The starting design was a 113-residue nanobody modelled against a bacterial protein of the TIGR04076 family. It lay across a surface made mostly of strands, using its framework as well as its CDR loops. All structures and binding effects described here were computed, and none was measured.

Target sequence: MTDPTSNPNAPQEAPVPAGSAGAAAASGASDEFELYDLRVEVVESGRPFVMHAKKGDWFEVIGGRVILPKDNPSFSLYGLLAVLPFIPAKQRPTHPNDWMTTDTLIASTDPACGVQFKITRLGRRTLRHGDFSVVPLDAGDNA

Starting nanobody, numbered sequentially rather than by an antibody scheme: EVQLVESGGGVVQPGGSLRLSCVASRITFSSRIMAWYRQTPGNQRDWLATIDSRGDTNYADSVKGRFTVSRDNAKNTVYLQMNSLRPEDTALYYCRDPDNNYWGQGTLVTVSS

Backbone model:
Amino acid sequence: MTDPTSNPNAPQEAPVPAGSAGAAAASGASDEFELYDLRVEVVESGRPFVMHAKKGDWFEVIGGRVILPKDNPSFSLYGLLAVLPFIPAKQRPTHPNDWMTTDTLIASTDPACGVQFKITRLGRRTLRHGDFSVVPLDAGDNA
Amino acid sequence: EVQLVESGGGVVQPGGSLRLSCVASRITFSSRIMAWYRQTPGNQRDWLATIDSRGDTNYADSVKGRFTVSRDNAKNTVYLQMNSLRPEDTALYYCRDPDNNYWGQGTLVTVSS
């Protein structure tokens, strides 16, 4: 059983109860976890479009990569500023009642421009810890 | 390297059905998320549906309830069953392996009376 053991690089936490050395992930092999792939798309609420973001512009987030479409390989810089803080949370499975689960629209950071972005979860991708981090999983956690 | 070949497009009447196929030539197809998109002239490509390696699906609101994506890992094939077709579904339909950013050439669907 793999548990979400302490990150060895994290500051040592306050005393951990003796019998609670981390809990295993529930998703599959002991070193696996899931992330959602995401689509981020410019949508409008009916206003003329500004800040170098055109309705229908989009990119995807696949694992740790931002993938731009081949035939439109740019995305608004200020649009990225608005959506990036939500992307790591949107990639993680969240409780059905969490607003990260239910809400898809993000307003631009410019209150005058009226541009909105939609973040859509496309599907879950199984990933392996070692493909992303050199920090070992806790060797004492029943790997 | 990935090659994606779509087929099954054609002309249908409103209310009709078509089944699109996309054959991928990749040894690791069973582990891939596969997706369907469509494009009308002058517009960006719209995402329609995604199917992950476990067979779980997600759909754009515009096609939910009418389109069904499925996969056959033994044949390296992803399918899009399109029912209750409408004139606005007329488009060039693409499959895609998002991880490798590969697109096929697409298959044309025309819905006209």
């Amino acid at each position: 059983m793999t548990d979400p053991t302490s990150n060895p690089n994290a500051p040592q936490e306050a005393p951990v109860p003796a019998g609670s050395a981390g809990a295993a992930a529930a998703s599959g092999a002991s070193d696996e976890f899931e992330l959602y792939d995401l689509r981020v798309e410019v949508v409008e609420s009916g206003r003329p479009f500004v800040m170098h973001a055109k309705k229908g512009d989009w990119f995807e987030v696949i694992g740790g990569r931002v993938i731009l479409p081949k035939d439109n390989p740019s995305f608004s810089l200020y649009g990225l500023l608005a959506v990036l803080p939500f992307i790591p949370a949107k990639q993680r499975p969240t409780h059905p009642n969490d607003w990260m689960t239910t809400d898809t629209l993000i307003a631009s950071t410019d209150p005058a421009c009226g541009v909105q972005f939609k973040i859509t979860r496309l599907g879950r991708r199984t990933l392996r810890h070692g493909d992303f981090s050199v920090v070992p999983l806790d060797a004492g956690d029943n790997a | 390297e990935v090659q994606l070949v779509e087929s099954g497009g054609g002309v249908v009447q409103p209310g009709g059905s078509l089944r699109l196929s996309c054959v991928a030539s990749r040894i690791t197809f069973s582990s891939r998320i596969m997706a369907w998109y469509r494009q009308t002239p002058g517009n960006q490509r719209d995402w329609l549906a995604t199917i992950d390696s476990r067979g779980d699906t997600n759909y754009a609101d515009s096609v939910k309830g009418r389109f069904t994506v499925s996969r056959d890992n033994a044949k390296n094939t992803v399918y899009l069953q399109m029912n209750s077709l409408r004139p606005e579904d007329t488009a060039l339909y693409y499959c895609r392996d998002p991880d490798n950013n590969y697109w096929g050439q697409g298959t044309l669907v025309t819905v006209s009376s």

In CDR2, Arg54 and Asp56 formed salt bridges with the target's Glu34 and Arg124, while Thr50 and Asn58 rested against its Leu122. In CDR3, Arg96 paired with the target's Glu60, Asp99 paired with its Arg65, and Pro98 and Asn101 lay against its Ile62 and Ile67. From the framework, Trp47 covered the target's Arg39, Thr120 and Leu122, and Tyr37 hydrogen-bonded to its Glu60.

The first variant changed asparagine 101 to leucine in CDR3 and was a better predicted binder. The asparagine had touched the target's Ile67 and hydrogen-bonded to the backbone of its Leu68. Leucine kept only the Ile67 contact, a reasonable match between two nonpolar side chains. Other contacts changed too, with the binder's Ile33 gaining the target's Gly123 and Arg124, so the benefit may not have been purely local. Leu101 was carried forward.

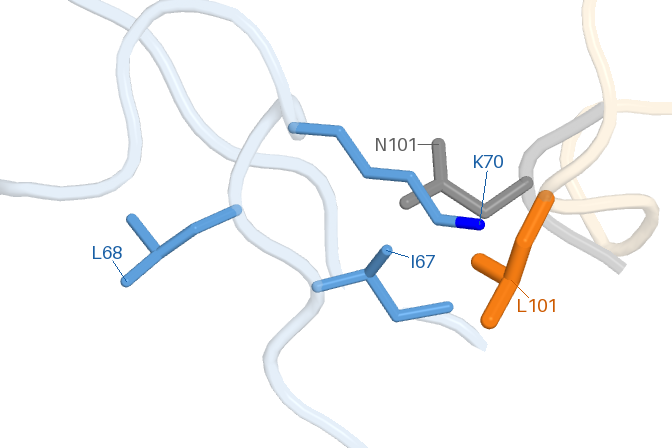
Asparagine 101 to leucine, with the old side chain in gray, the new one in orange and the target's Ile67, Leu68 and Lys70 in blue. Throughout, dashed lines are the polar contacts of just the one model drawn; the discussion ignores those that don't recur across predictions.

Replacing proline 98 with arginine, also in CDR3, was predicted to be harmful. In the best design so far, the proline only grazed the target's Asp37, Glu60, Ile62 and Arg125. Arginine made a backbone hydrogen bond to Arg125, but the binder's Asp52 and Asn58 lost hydrogen bonds to the target's backbone, and its Asp61 lost a salt bridge to Lys118. Those losses probably outweighed the new bond, and proline stayed.

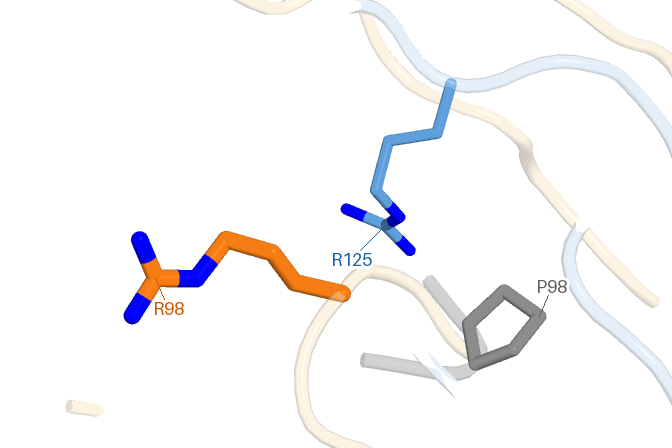
Proline 98 to arginine near the target's Arg125, with the old binder laid onto the new pose.

Changing aspartate 56 to arginine in CDR2 was computed to be favorable. The aspartate had paired with the target's Arg124. Arginine paired with the target's Glu34 instead and lay against Arg124 despite their shared charge, which arginines can tolerate because their flat ends can stack. The binder also shifted, bringing its Pro98 onto the target's Ile62 and giving its Asp99 a backbone hydrogen bond to Arg65 and a salt bridge to Arg125. The gain may have come from both loops, and Arg56 was kept.

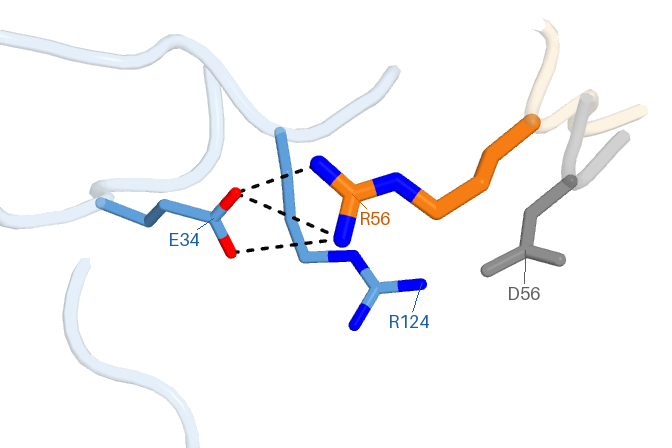
Aspartate 56 to arginine, with the target's Glu34 and Arg124.

For aspartate 52 to serine in CDR2, the predicted effect was negative. Both residues made only glancing contact with the target's Arg124, so the contacts did not explain the result. A negative charge may have been useful among so many arginines, and the aspartate was retained.

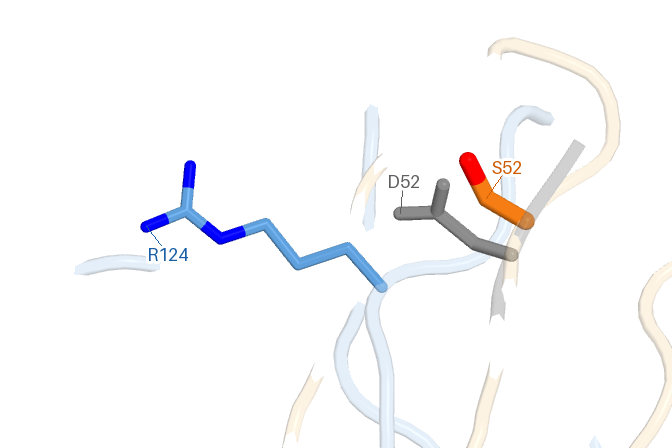
Aspartate 52 to serine beside the target's Arg124.

The variant with arginine 56 changed to methionine was a poorer predicted binder. Methionine gave up the target's Glu34 and Arg124 and touched its Glu13 instead. The pose moved, and the contacts that the binder's Pro98 and Asp99 had gained with Arg56 disappeared. A long side chain without the charge seemed insufficient, so arginine remained.

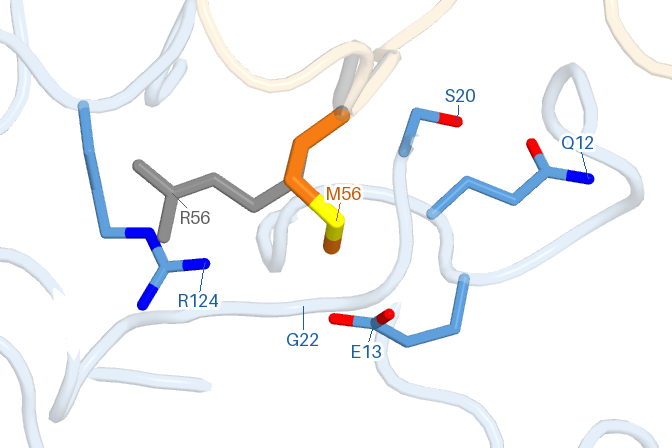
Arginine 56 to methionine, with the old binder laid onto the new pose and the target's Gln12, Glu13, Ser20, Gly22 and Arg124 drawn.

Turning leucine 101 to glycine was computed to be unfavorable. Leucine had rested on the target's Ile67, whereas glycine, with no side chain, made no lasting contact. The lost packing, perhaps with added loop flexibility, was the likely cost, and glycine was not adopted.

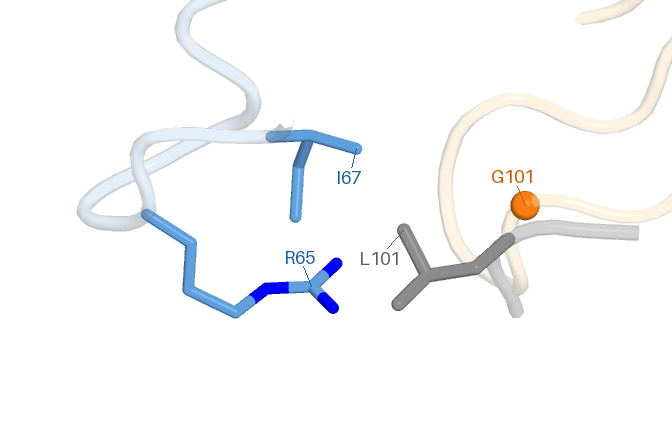
Leucine 101 to glycine, with the target's Arg65 and Ile67.

Arginine 96 to asparagine, at the base of CDR3, was inferior by the score. The arginine had formed a salt bridge with the target's Glu60, and the shorter, neutral asparagine found no stable partner. As the binder shifted, its Asp97 picked up the target's Arg125, but its Pro98 left Ile62. The Glu60 pairing appeared to help seat the loop, and Arg96 stayed.

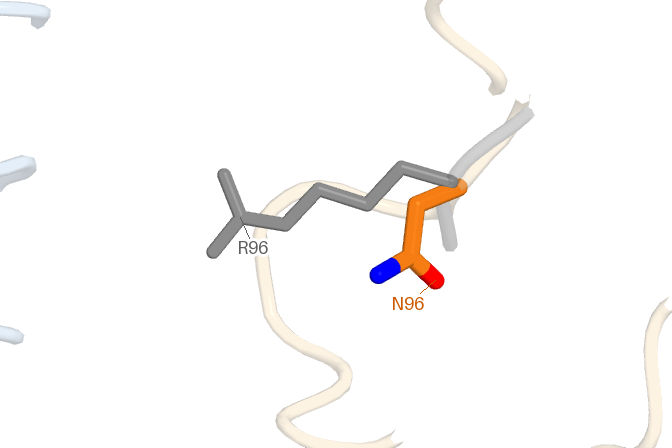
Arginine 96 to asparagine, with the old binder laid onto the new pose and no target residue near enough to be drawn.

The next variant combined aspartate 52 to glutamate, asparagine 58 to aspartate and arginine 96 to lysine, and it was a far poorer predicted binder. Previously, Asp52 had brushed the target's Arg124, Asn58 had touched its Leu122 and bonded to the backbone of its Arg121, and Arg96 had paired with its Glu60. The variant could not be placed reliably on the target, so there were no new contacts to compare. Although each replacement looked conservative, the set was dropped, with no way to assign the loss to one of them.

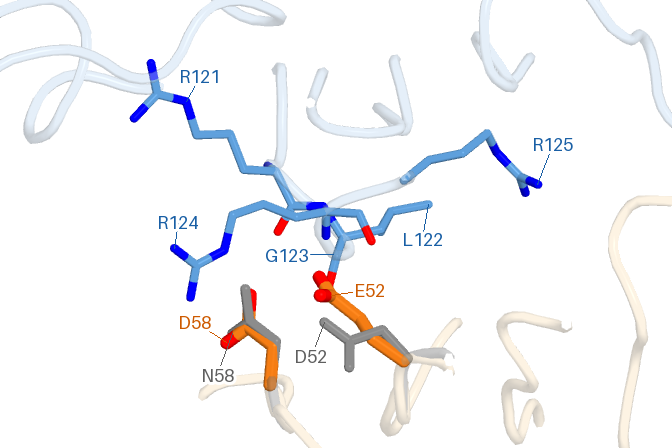
Asparagine 58 to aspartate and aspartate 52 to glutamate near the target's Arg121 through Arg125, with the variant laid onto the earlier design's pose.

Serine 53 to lysine and asparagine 58 to threonine in CDR2, together with tyrosine 102 to aspartate in CDR3, were predicted to be helpful. Like asparagine, Thr58 lay against the target's Leu122, but its hydrogen bond went to the backbone of Leu122 instead of Arg121. Threonine's methyl and hydroxyl groups suit a site offering both kinds of contact. Lys53 just reached the target's Thr126, where serine had held no contact, and position 102 had no regular partner before or after. All three replacements were carried forward, though their separate contributions were unknown.

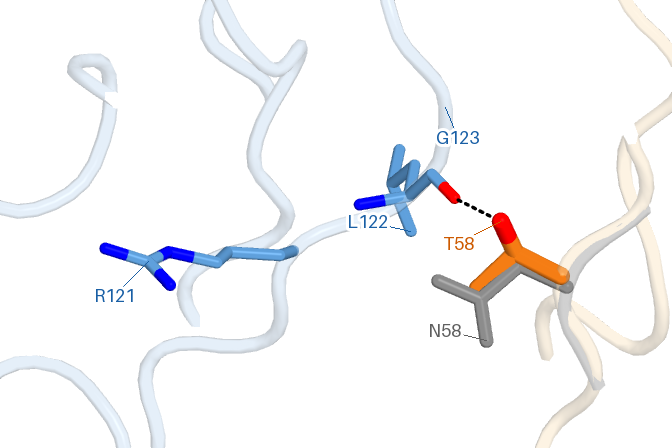
Asparagine 58 to threonine, with the target's Arg121, Leu122 and Gly123.

Returning leucine 101 to asparagine gave a variant that was superior by the score. Leucine's contact with the target's Ile67 gave way to a backbone hydrogen bond with its Lys70, an interaction the starting asparagine had not made. The binder's Asp99 regained the bond to Arg65 that it had lost in the preceding variant, and Thr50 took over from Thr58 in bonding to the target's Leu122 backbone. Since the opposite replacement had been favorable earlier, the preference here probably depended on the surrounding sequence and pose. This became the best design so far.

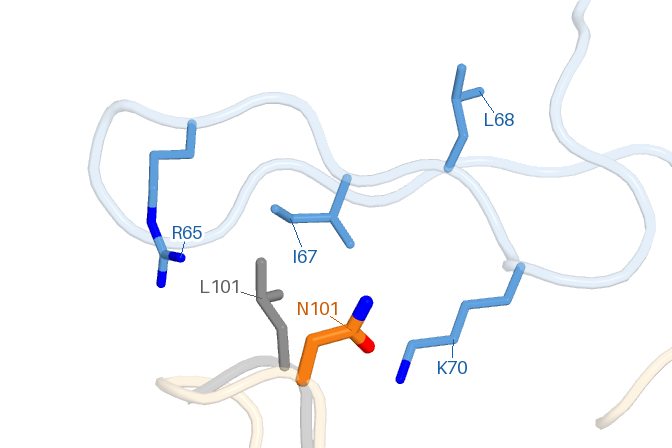
Leucine 101 to asparagine, with the target's Arg65, Ile67, Leu68 and Lys70.

With aspartate 52 changed to glutamate, arginine 56 to lysine and proline 98 to phenylalanine, the predicted effect was strongly negative. In a shifted pose, Glu52 bonded to the backbone of the target's Arg124, and Phe98 added Leu122 to the proline's Ile62 contact. Lys56, however, lost the salt bridge to the target's Glu34 while remaining beside the positive Arg124. That uncompensated repulsion was one possible cause, although no replacement was isolated, and none was kept.

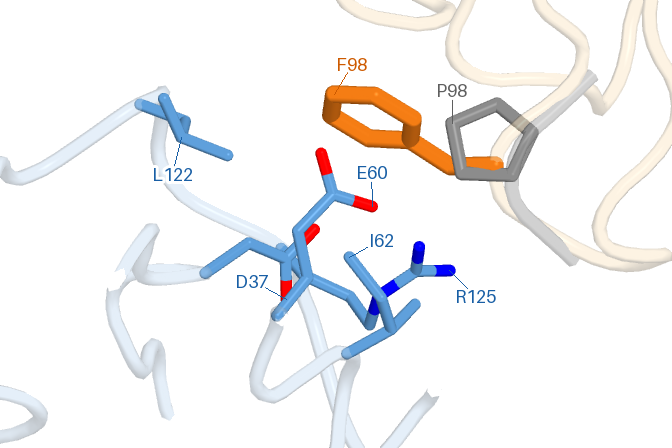
Proline 98 to phenylalanine, with the target's Asp37, Glu60, Ile62, Leu122 and Arg125.

Isoleucine 33 to glutamine in CDR1, threonine 58 to leucine and asparagine 101 to isoleucine were together computed to be highly unfavorable. Gln33 traded packing against the target's Arg125 for hydrogen bonds to Asp37 and the Arg125 backbone. Leu58 kept the target's Leu122 but lost Pro8 and Gly123, and Ile101 touched Ile67 and Lys70 without the earlier backbone bond. The binder moved and even gained salt bridges, so the contacts did not readily account for so large a loss. The set was discarded.

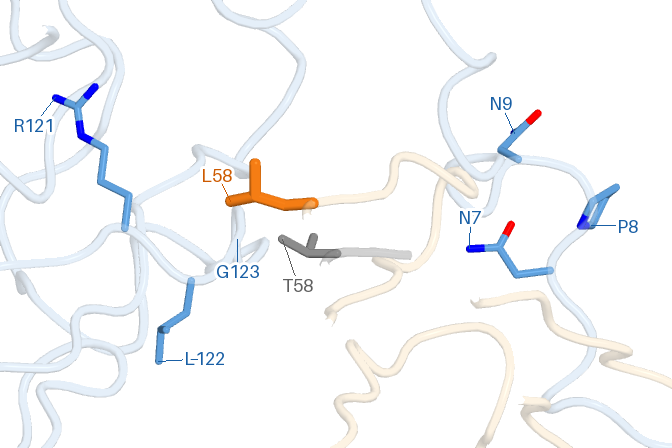
Threonine 58 to leucine, with the target's Asn7, Pro8, Asn9, Arg121, Leu122 and Gly123.

Switching arginine 56 to glutamate was predicted to be harmful. Glutamate paired with the target's Arg124, much as the original aspartate had, and gave up Glu34. The pose shifted, and the binder's Pro98 and Asp99 again lost their hold on the target's Ile62, Arg65 and Arg125. Aspartate, methionine and glutamate had now all compared unfavorably with arginine, which suggested that the Glu34 pairing and the accompanying pose mattered more than complementing Arg124. Arg56 was retained.

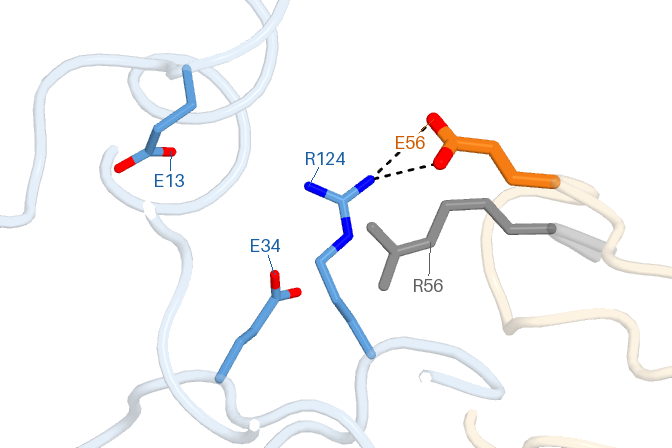
Arginine 56 to glutamate, with the target's Glu13, Glu34 and Arg124.

A variant carrying arginine 56 to phenylalanine, tyrosine 59 to valine and asparagine 101 to tyrosine was inferior by the score. Phe56 lost the target's Glu34 and Arg124 and only skimmed its Gly123, while Tyr101 lost the Lys70 bond and settled on nothing else. Position 59 in CDR2 had no persistent contact in either form. The binder shifted, and its Arg45 lost a backbone bond to the target's Arg39. Neither new ring seemed to find a useful surface, but the three effects could not be separated, and the best design so far stood.

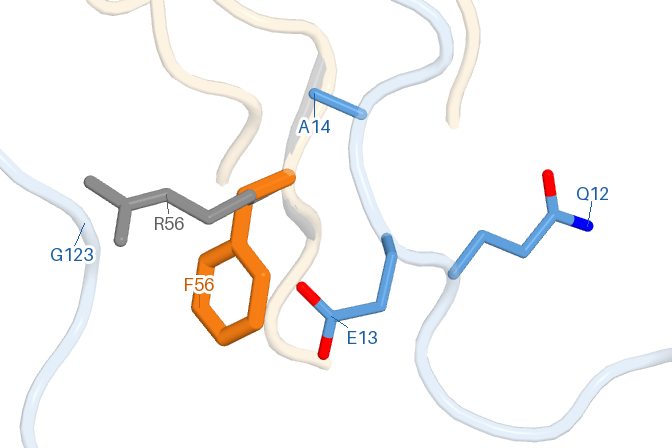
Arginine 56 to phenylalanine, with the old binder laid onto the new pose and the target's Gln12, Glu13, Ala14 and Gly123 drawn.

Three CDR2 replacements, threonine 50 to isoleucine, threonine 58 to methionine and tyrosine 59 to threonine, were predicted to be very harmful. Ile50 touched the target's Leu122 but had no hydroxyl to keep the bond to its backbone. Met58 left the target's Pro8, Leu122 and Gly123 and only brushed Arg121, while position 59 still had no partner. The pose moved as well. Small polar residues may have fitted this stretch better, though the blame could not be divided, and all three replacements were rejected.

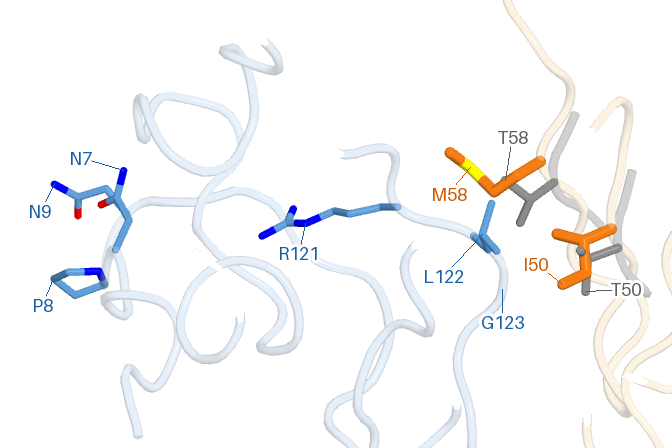
Threonine 58 to methionine and threonine 50 to isoleucine, with the target's Asn7, Pro8, Asn9, Arg121, Leu122 and Gly123.

Aspartate 99 to asparagine in CDR3 gave a poorer predicted binder. In a shifted pose, asparagine kept the backbone bond to the target's Arg65, added another hydrogen bond to it and touched Ile62, but it lost the salt bridge to Arg125. Because the two side chains are nearly the same shape, the missing charge was the likeliest explanation, and Asp99 stayed.

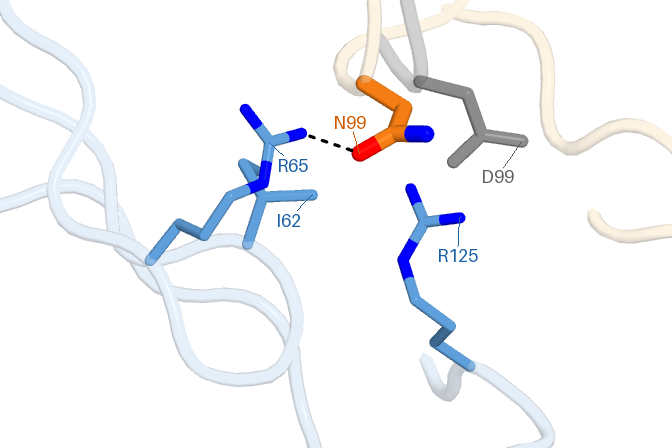
Aspartate 99 to asparagine, with the target's Ile62, Arg65 and Arg125.

The best design overall was the variant in which Asn101 was restored. It differed from the start by serine 53 to lysine, aspartate 56 to arginine, asparagine 58 to threonine and tyrosine 102 to aspartate. It was a far better predicted binder than the starting nanobody, with a confidently modelled interface.

Final sequence: EVQLVESGGGVVQPGGSLRLSCVASRITFSSRIMAWYRQTPGNQRDWLATIDKRGRTTYADSVKGRFTVSRDNAKNTVYLQMNSLRPEDTALYYCRDPDNNDWGQGTLVTVSS

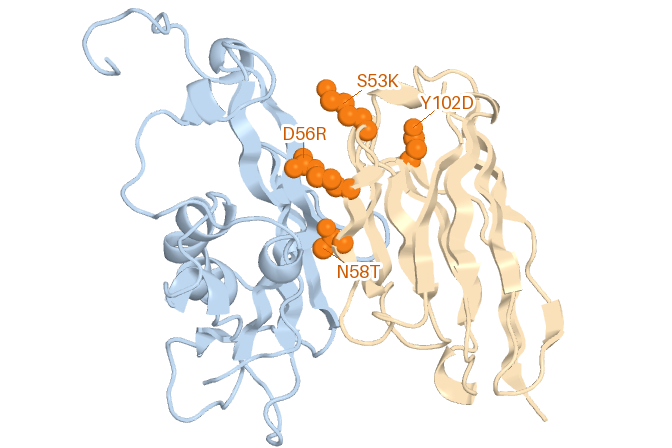
The whole final complex, with the target in pale blue, the binder in pale orange and the side chains that differ from the start as orange spheres.

Against this target, the predictions favored three charged anchors on the binder: arginine at 56 for the target's Glu34, arginine at 96 for its Glu60, and aspartate at 99 for its Arg125 and Arg65. They also preferred aspartate to serine at 52, and proline to arginine at 98 beside the target's Ile62. Threonines at 50 and 58 suited the surface and backbone around the target's Leu122, although that evidence came only from combined replacements. Position 101 accepted leucine or asparagine depending on context. The binder's Tyr37, Gln44, Arg45, Asp46, Trp47 and Arg54 also contributed to the final interface but were never varied. The predictions argued against neutralizing the anchors, placing an acid at 56 or putting glycine at 101 and, less certainly, against larger nonpolar side chains at 50 and 58.